Mutations in a minibinder modelled against CtsR

The site on the putative transcriptional regulator CtsR from Eubacteriales posed a problem of mixed chemistry. Its helices presented aliphatic side chains amid aspartates, glutamates and arginines, so a binder had to cover a nonpolar patch while accommodating charges of both signs. Every structure and binding outcome reported here came from computational prediction, not from measurement.

Target sequence: MSVLSDHIEDFIKELMTEADGMAELQRNELAQKFNCAPSQINYVLTTRFSPNRGYITQSRRGGGGYIRVIRLNIDKCDYVSQVIEQNLRHGINMRQATELIEGLVQTGLIGNGMKNVLLAAISDRALIAAPEQRNELRSSILREILASVLLREDE

Starting sequence of the 90-residue binder: MSRFERTAEQIRSVFERVESQMSEEDRRRFRELLEFIERNRESFENRGEPLSEDIREQLRDFRSFFEELYERSPDPDMMLIVLLKIKKLR

Predicted complex (target, then binder):
């Protein structure tokens, strides 16, 4: 399930890269290409290309299985400004930090590898030397990482 | 509201929230950014043409000022937001 779903997801993302963030798909064509049922294509579209992951799907009337997948261009600076204002102006606990980092993955700001590194680095156990400042350190660390990712890319 | 107008208003909103915490010299410099943005509205709204070298140089100077302010300010979160908004003007 997940390996085939990953391959289908990767192919759709490649199409979107070539088409400036939009792909038009035929379910039957994809199902044929990946030798799977059209229902598997629908599963990937609903789970990997959802609004929570920054996508809109549109079906065209008239049948044929045409679907348009559109990547929402969330302004990264606006999103991070919102995160800073709402979440990082004060200390955050590990649960809050985990939810925030998962949102950064969902919006595409960081990858899963970076997520795992951040979760380890800001964990209660990593911050054990300063137990009364853990929440504030967590906020400070995340702020600096977001600054590094967004302010220094392609200067 | 245009993308430029929204960005300019967001920077102004930050100033209103932090000005009482700032030295007079830092407030003066922040006001200079706000005036600079408004004076060059046409250039920032014209997305089809590159910004002039003079405007780019002034943006670099403002960015450097806010990077310094980020390091020494009691409210680094607000300074980071300004830096992100300056990045959007480019």
């Amino acid at each position: 399930m997940s390996v085939l779903s990953d391959h289908i997801e990767d192919f759709i993302k490649e199409l979107m890269t070539e088409a400036d963030g939009m792909a038009e798909l035929q379910r039957n064509e994809l199902a044929q290409k990946f030798n799977c049922a059209p229902s598997q294509i629908n599963y990937v579209l609903t789970t990997r290309f959802s609004p929570n992951r920054g996508y809109i799907t549109q079906s065209r009337r008239g049948g044929g299985g045409y679907i348009r997948v559109i990547r929402l261009n969330i302004d990264k600076c606006d999103y991070v400004s919102q995160v800073i204002e709402q979440n990082l102006r004060h200390g955050i606990n590990m649960r809050q930090a985990t939810e925030l980092i998962e949102g950064l993955v969902q919006t595409g700001l960081i990858g899963n590898g970076m997520k795992n590194v951040l979760l380890a680095a800001i964990s209660d156990r990593a911050l054990i030397a300063a137990p009364e400042q853990r929440n504030e350190l967590r906020s400070s660390i995340l702020r600096e990482i977001l600054a590094s990712v967004l302010l220094r890319e392609d200067e | 509201m245009s993308r430029f107008e929204r960005t300019a208003e967001q920077i102004r909103s930050v100033f209103e929230r932090v000005e009482s915490q700032m030295s007079e010299e830092d407030r003066r410099r922040f006001r200079e950014l706000l005036e600079f943005i408004e004076r060059n509205r046409e250039s920032f709204e014209n997305r089809g043409e590159p910004l002039s070298e003079d405007i780019r140089e002034q943006l670099r100077d403002f960015r450097s000022f806010f990077e310094e302010l980020y390091e020494r300010s009691p409210d680094p979160d607000m300074m980071l937001i300004v830096l992100l908004k300056i990045k959007k003007l480019r």

The starting binder met the target mainly through its fourth helix, where Leu80, Ile81, Leu83 and Leu84 lay between Asp77 and a run of lysines. Each mutant was compared with the parent sequence, meaning the best design up to that point. Mutated positions always belong to the binder.

With glutamate in place of Asp77, in the fourth helix, the binder was predicted to track the parent sequence closely. The longer side chain kept the salt bridge to target Arg143 and the packing on Ile84 and Arg89, and also reached Leu88. Binder Tyr70 gained a hydrogen bond to target Arg143, while binder Arg63 lost its salt bridge to Glu155. The mutation was not retained.

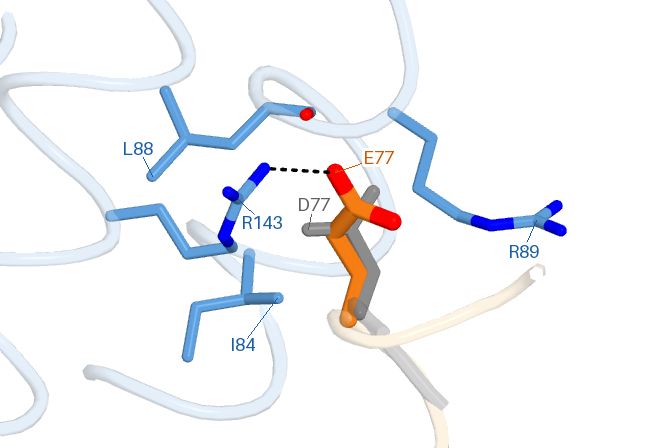
Glutamate (orange, new) in place of Asp77 (gray, old), with target Ile84, Leu88, Arg89 and Arg143 in blue. Here and below, any dashes link polar atoms that lie close in one sampled model; the description keeps to bonds found in a majority of the models.

After substitution of tryptophan in place of Tyr70, glutamine in place of Asp75 and glutamate in place of Ile81, the predicted affinity was lower. No reliable complex emerged. In the parent, the third-helix tyrosine had hydrogen-bonded to target Glu144, the loop aspartate had paired with Arg89, and the isoleucine had rested on Ser81 and Ile84. A carboxylate against that isoleucine of the target may have been costly, although no mutation was tested alone.

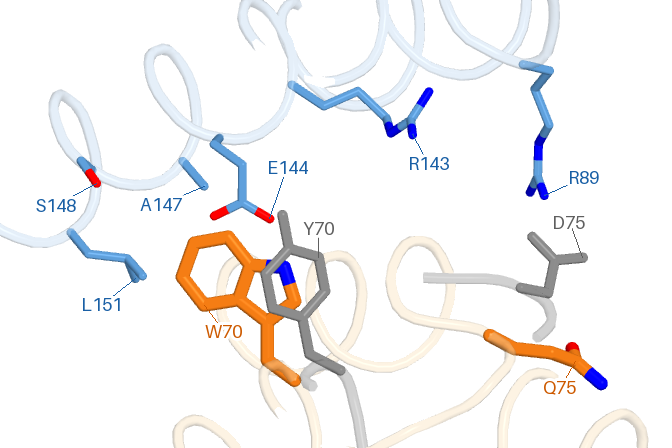
Tryptophan in place of Tyr70 and glutamine in place of Asp75, with target Arg89, Arg143 and Glu144.

With methionine in place of Leu84, modelled binding was worse. The leucine had fitted against target Cys77, Val80 and Leu150, whereas the mutant could not be placed with confidence. Since both residues are hydrophobic, this patch probably favored the compact, branched shape of leucine over a longer, more flexible chain.

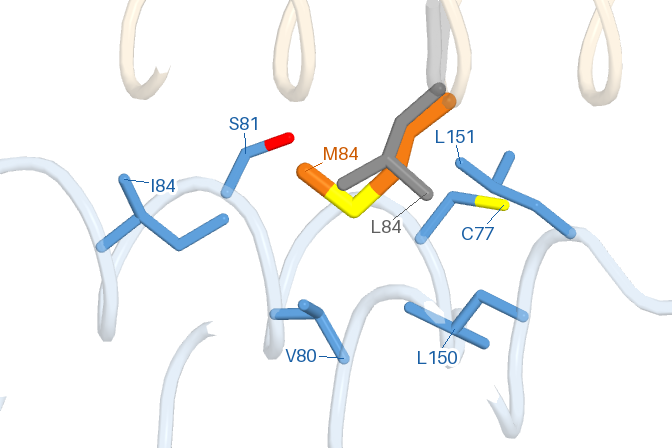
Methionine in place of Leu84, with target Cys77, Val80 and Leu150.

A mutant carrying glutamate in place of Tyr70, methionine in place of Asp77 and phenylalanine in place of Leu80 was predicted to underperform the parent. Its position on the target was uncertain. The mutations put an acid near target Glu144, removed the charge paired with Arg143, and enlarged a side chain that had sat among Ile84, Arg143, Ala147 and Leu151. Any of these could have contributed.

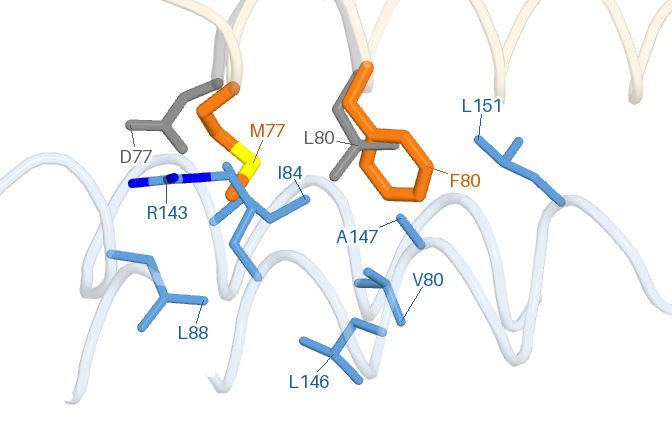
Methionine in place of Asp77 and phenylalanine in place of Leu80, overlaid on the parent's pose, with target Ile84, Arg143 and Ala147.

After introduction of lysine in place of Leu83, isoleucine in place of Leu84 and aspartate in place of Lys88, the computed affinity fell. No dependable binding mode was found. Leu83 had covered target Leu151, Leu84 had occupied the patch around Val80, and Lys88 had formed a salt bridge with target Asp78. Charge reversal beside target Asp75 and Asp78 was a plausible cause, as was disturbed nonpolar packing.

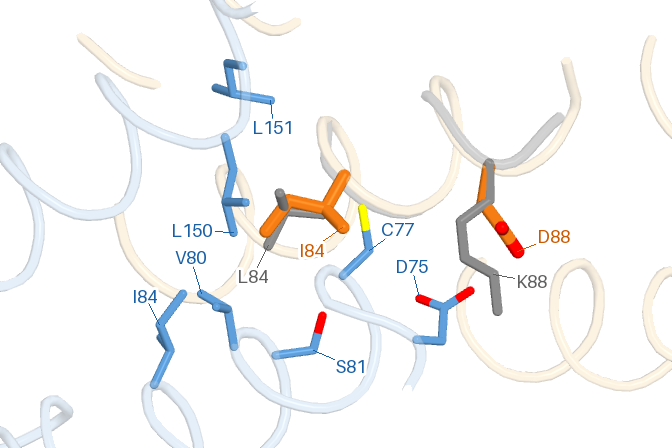
Isoleucine in place of Leu84 and aspartate in place of Lys88, overlaid on the parent's pose, with target Asp75, Cys77, Val80 and Leu150.

With tyrosine in place of Arg3, methionine in place of Tyr70, phenylalanine in place of Met78 and arginine in place of Lys88, predicted binding was poorer. The model settled on no trustworthy arrangement. The mutations removed the first-helix charge paired with target Asp75 and the hydroxyl available to Glu144, and altered the residues lying on Arg89 and Asp78. Their effects could not be separated.

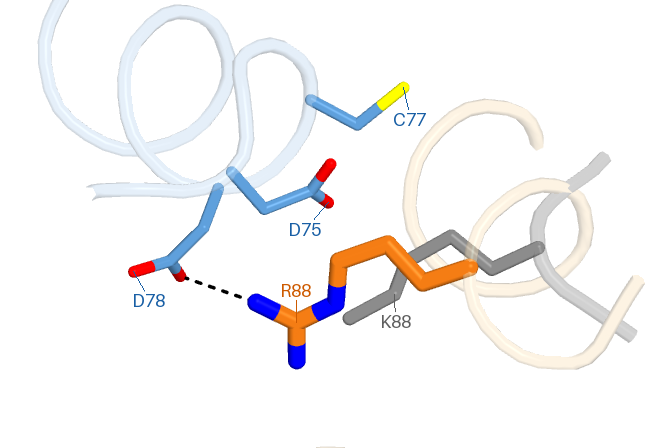
Arginine in place of Lys88, with target Asp75, Cys77 and Asp78.

With leucine in place of Arg17, in the first helix, the binder was expected to bind less well than the parent. The arginine had formed a salt bridge with target Glu85 while lying near the like charge of Arg89. The mutant lacked a well-defined pose, suggesting that the salt bridge was worth more than relief from that repulsion.

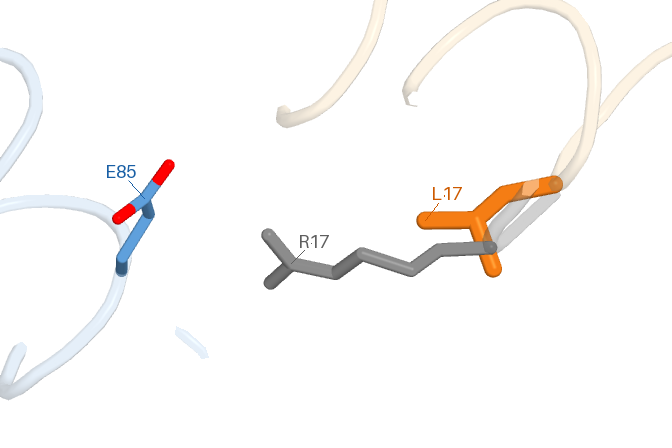
Leucine in place of Arg17, with target Glu85.

After substitution of leucine in place of Pro76, glutamate in place of Asp77, asparagine in place of Leu83 and histidine in place of Lys88, the predicted affinity was lower. The docking was again ambiguous. The proline had only grazed target Arg143, and the glutamate had been tolerated alone. Likelier liabilities were a polar amide facing target Leu151 and a largely neutral histidine facing Asp78, though neither was isolated.

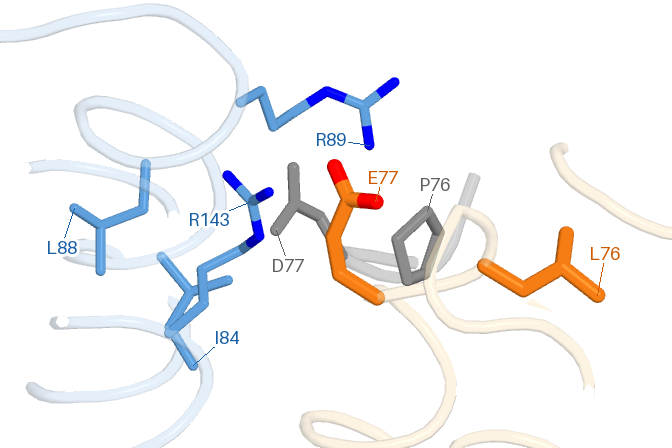
Glutamate in place of Asp77 and leucine in place of Pro76, with target Ile84, Leu88, Arg89 and Arg143.

With asparagine in place of Lys85, modelled binding was essentially unaffected. The salt bridge to target Asp78 gave way to a marginal contact with Ser81. Binder Arg63 gained a hydrogen bond to the backbone of target Leu151, and binder Leu80 lost contact with Arg143. The lysine appeared dispensable, perhaps because binder Lys88 also paired with Asp78. The parent stayed unchanged.

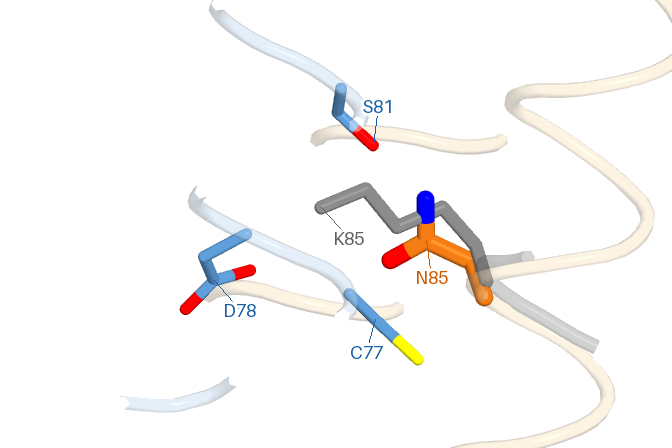
Asparagine in place of Lys85, with target Cys77, Asp78 and Ser81.

With leucine in place of Met78, in the fourth helix, the binder was predicted to outbind the parent. Both residues packed on target Arg89, whose aliphatic stem can support a nonpolar neighbor. Binder Asp77 left target Ile84 and switched its salt bridge from Arg143 to Arg89. The less flexible leucine may have steadied this end of the helix, but the contacts did not clearly explain the gain. This mutant became the parent sequence.

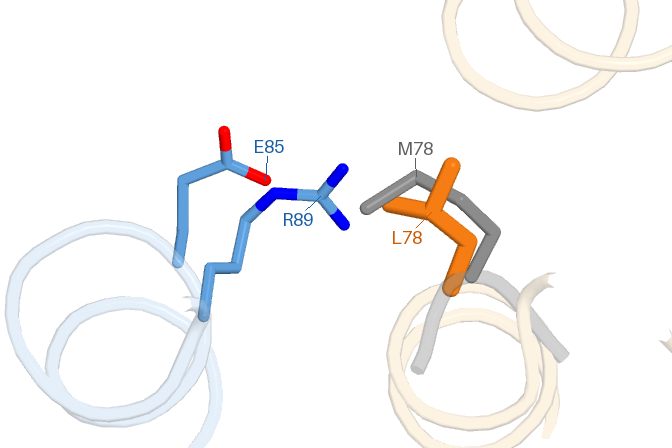
Leucine in place of Met78, with the earlier binder overlaid on the new pose, beside target Glu85 and Arg89.

After glutamate was put in place of Asp77 in this new parent, the computed affinity was lower. The salt bridge returned from target Arg89 to Arg143, and contact with Ile84 was restored. Binder Tyr70 and Pro76 also engaged Arg143, but binder Leu80 lost it, and binder Leu84 lost target Leu151. That reduced packing might explain why a previously neutral mutation was now unfavorable.

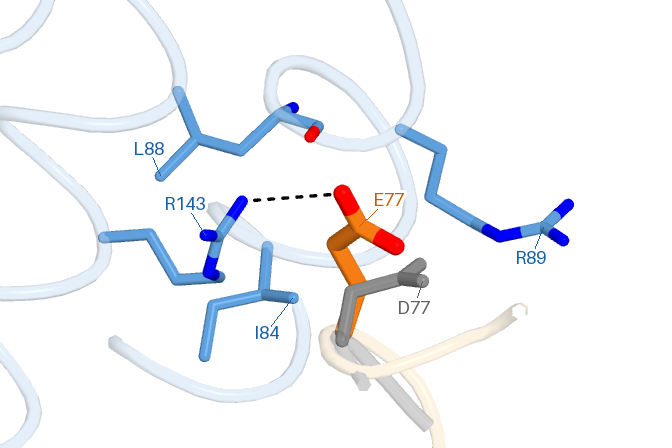
Glutamate in place of Asp77, with target Ile84, Leu88, Arg89 and Arg143.

With phenylalanine in place of Tyr70, lysine in place of Leu83 and proline in place of Lys87, predicted binding was far worse. No convincing complex was obtained. In this parent, Lys87 had packed on target Cys77, Leu150 and Leu151, hydrogen-bonded to the Leu150 backbone and paired with Asp154. Proline could offer neither polar interaction and may have distorted the helix. The mutant also lost the hydroxyl facing target Glu144 and put a charge beside Leu151.

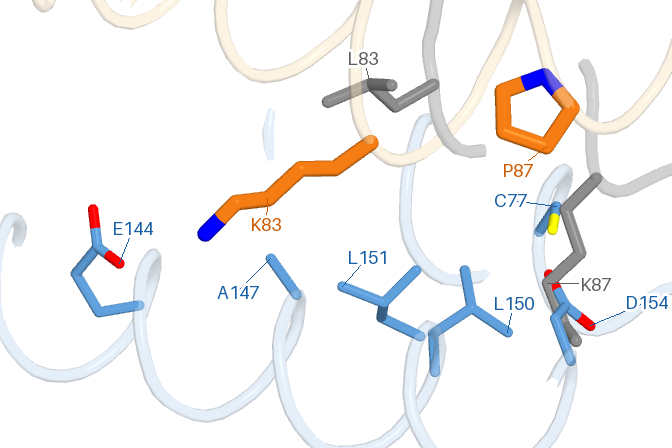
Proline in place of Lys87 and lysine in place of Leu83, with target Cys77, Leu150, Leu151 and Asp154.

A mutant with glutamine in place of Arg63, phenylalanine in place of Leu69 and methionine in place of Leu78 was predicted to fall far behind the parent. In the third helix, position 63 lost its salt bridge to target Glu155 and its hydrogen bond to the Leu151 backbone, while position 69 remained off the interface. Methionine still lay on target Arg89, but binder Leu84 and Lys88 lost contact with Leu151 and Cys77, respectively. Reversing the earlier gain at position 78 probably accounted for part of the decline.

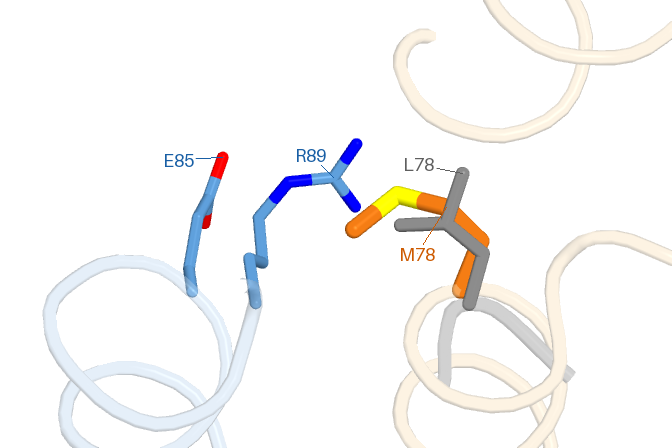
Methionine in place of Leu78, with target Glu85 and Arg89.

After introduction of arginine in place of Tyr70, glutamate in place of Asp77 and glutamine in place of Lys85, the predicted affinity was higher. Arginine replaced the hydrogen bond to target Glu144 with a salt bridge. Glutamate kept the pairing with Arg89 and reached Ile84, and glutamine exchanged a salt bridge for hydrogen bonds to Asp78 and Ser81. Binder Arg63 also paired with target Glu153. Because the glutamate alone had been unfavorable, the gain presumably depended on one or both accompanying mutations. All were carried into the new parent.

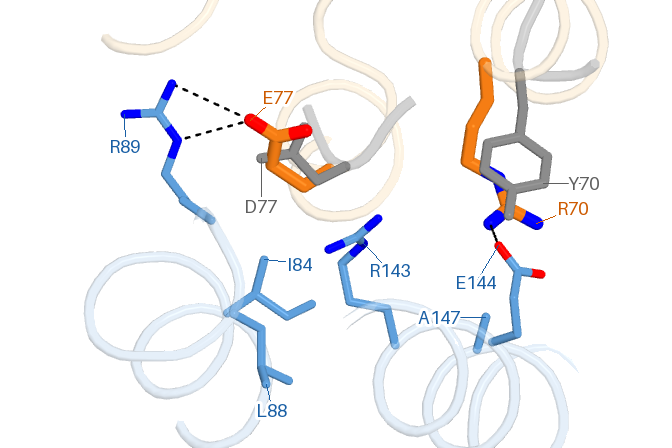
Glutamate in place of Asp77 and arginine in place of Tyr70, with target Ile84, Arg89, Arg143 and Glu144.

With asparagine in place of Glu77, modelled binding was much worse. The shorter, neutral amide hydrogen-bonded to target Arg143 but gave up the salt bridge to Arg89 and the packing on Ile84 and Arg89. Binder Leu80 also lost Arg143. Since the similarly sized aspartate had served in earlier parents, negative charge between the target's arginines seemed to be the main requirement.

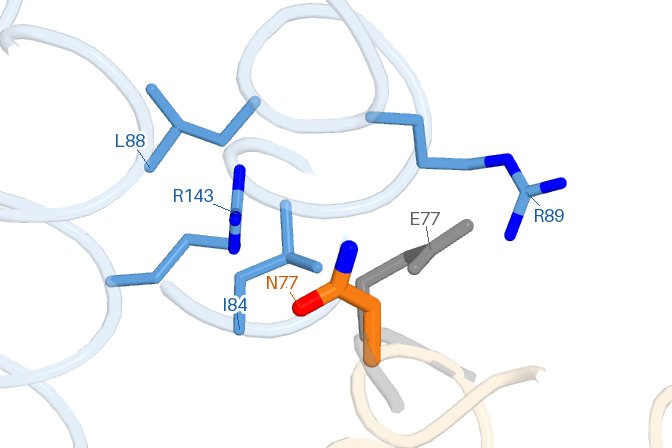
Asparagine in place of Glu77, with target Ile84, Leu88, Arg89 and Arg143.

With tyrosine in place of Leu80, leucine in place of Ile81 and alanine in place of Leu83, the binder was expected to underperform the parent by a wide margin. Its placement could not be resolved. The original residues had covered target Ile84, Ala147 and Leu151 and their neighbors. Tyrosine may have crowded the surface near Ala147, while alanine may have left Leu151 exposed.

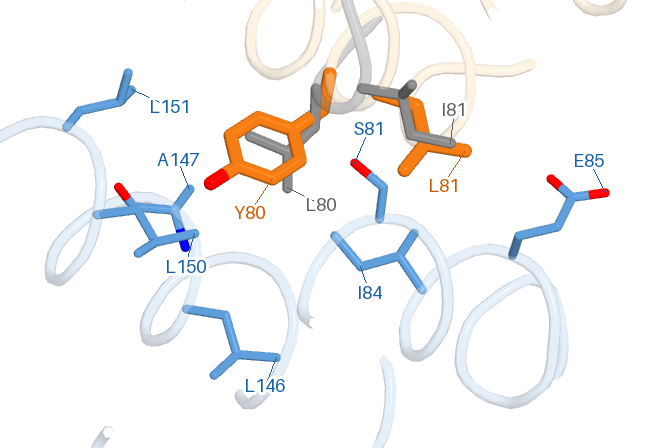
Tyrosine in place of Leu80 and leucine in place of Ile81, with target Ser81, Ile84, Ala147 and Leu151.

After substitution of asparagine in place of Ser2, isoleucine in place of Val14, arginine in place of Gln21 and glutamine in place of Leu69, the computed affinity rose. These positions, in the opening loop and the first and third helices, made no persistent target contact before or after. Binder Glu77 left target Ile84 and moved its salt bridge from Arg89 to Arg143. The contacts did not explain the improvement, which may have arisen within the binder's fold. This mutant became the parent.

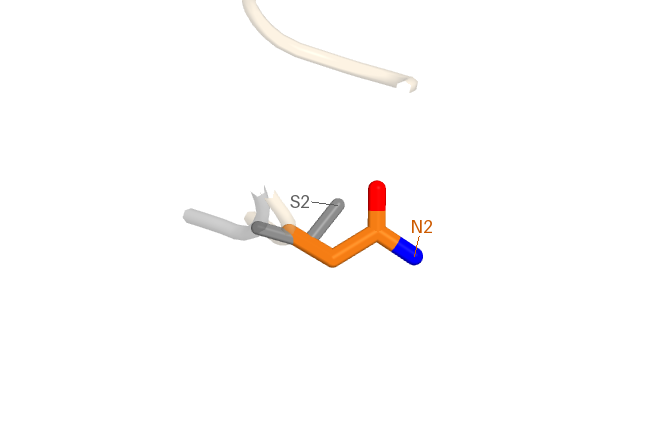
Asparagine in place of Ser2, with no target residue near enough to be drawn.

With glutamate in place of Asp75, methionine in place of Ile81 and arginine in place of Lys87, predicted binding was far worse. Glutamate formed a salt bridge with target Arg89, which the aspartate had only brushed, and arginine added packing on Leu151 and a salt bridge to Glu153. However, methionine lost target Glu85, binder Leu78 lost Arg89, and binder Gln85 lost its hydrogen bond to Ser81. The added charge pairs apparently did not offset these losses, and the parent was kept.

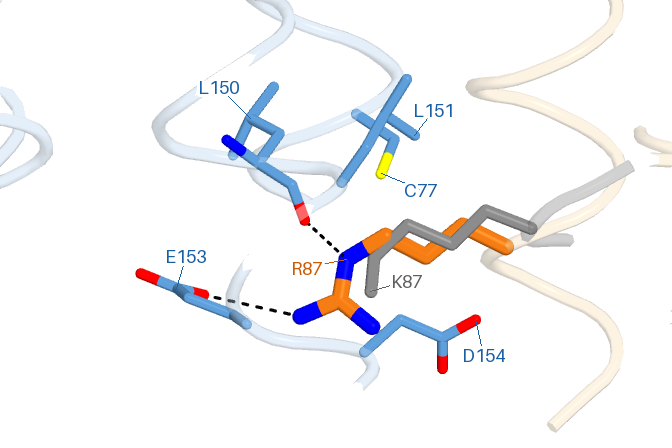
Arginine in place of Lys87, with target Cys77, Leu150, Leu151, Glu153 and Asp154.

The best design overall therefore carried Asn2, Ile14, Arg21, Gln69, Arg70, Glu77, Leu78 and Gln85. It was predicted to bind far better than the starting design, with a confidently modelled interface.

Final sequence: MNRFERTAEQIRSIFERVESRMSEEDRRRFRELLEFIERNRESFENRGEPLSEDIREQLRDFRSFFEEQRERSPDPELMLIVLLQIKKLR

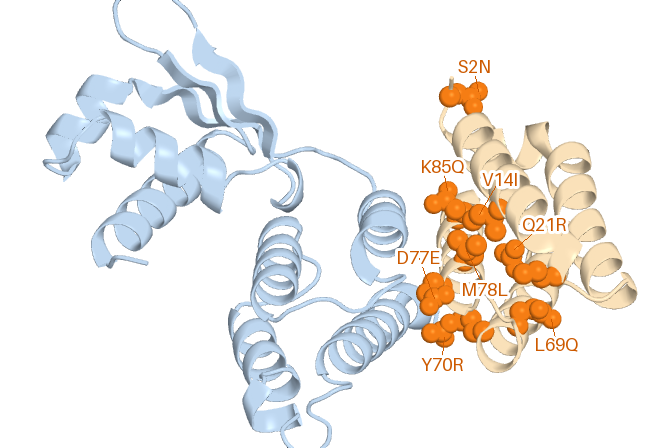
The final complex, with the target in pale blue, the binder in pale orange and side chains differing from the start as orange spheres.

The predictions favored a helix presenting branched aliphatic residues to the target's nonpolar patch: Leu80 on Ile84 and Ala147, Ile81 on Ser81 and Ile84, Leu83 on Leu151, and Leu84 on Cys77, Val80 and Leu150. Beside them, they favored leucine at binder position 78 and a carboxylate at 77, facing target Arg89 and Arg143. Around this core, the preferred binder matched the target's acids with Arg3 at Asp75, Arg17 at Glu85, Arg70 at Glu144, Arg63 and Lys87 at Asp154, and Lys88 at Asp78, while position 85 accepted a neutral amide.

The clearest changes to avoid, each tested singly, were methionine at binder position 84, leucine at 17 and asparagine at 77. Aromatic residues at 80, polar or small residues at 83, and replacements of Ile81, Lys87 or Lys88 were disfavored only in combination with other mutations. Extra salt bridges did not ensure better predicted binding when accompanied by losses in packing.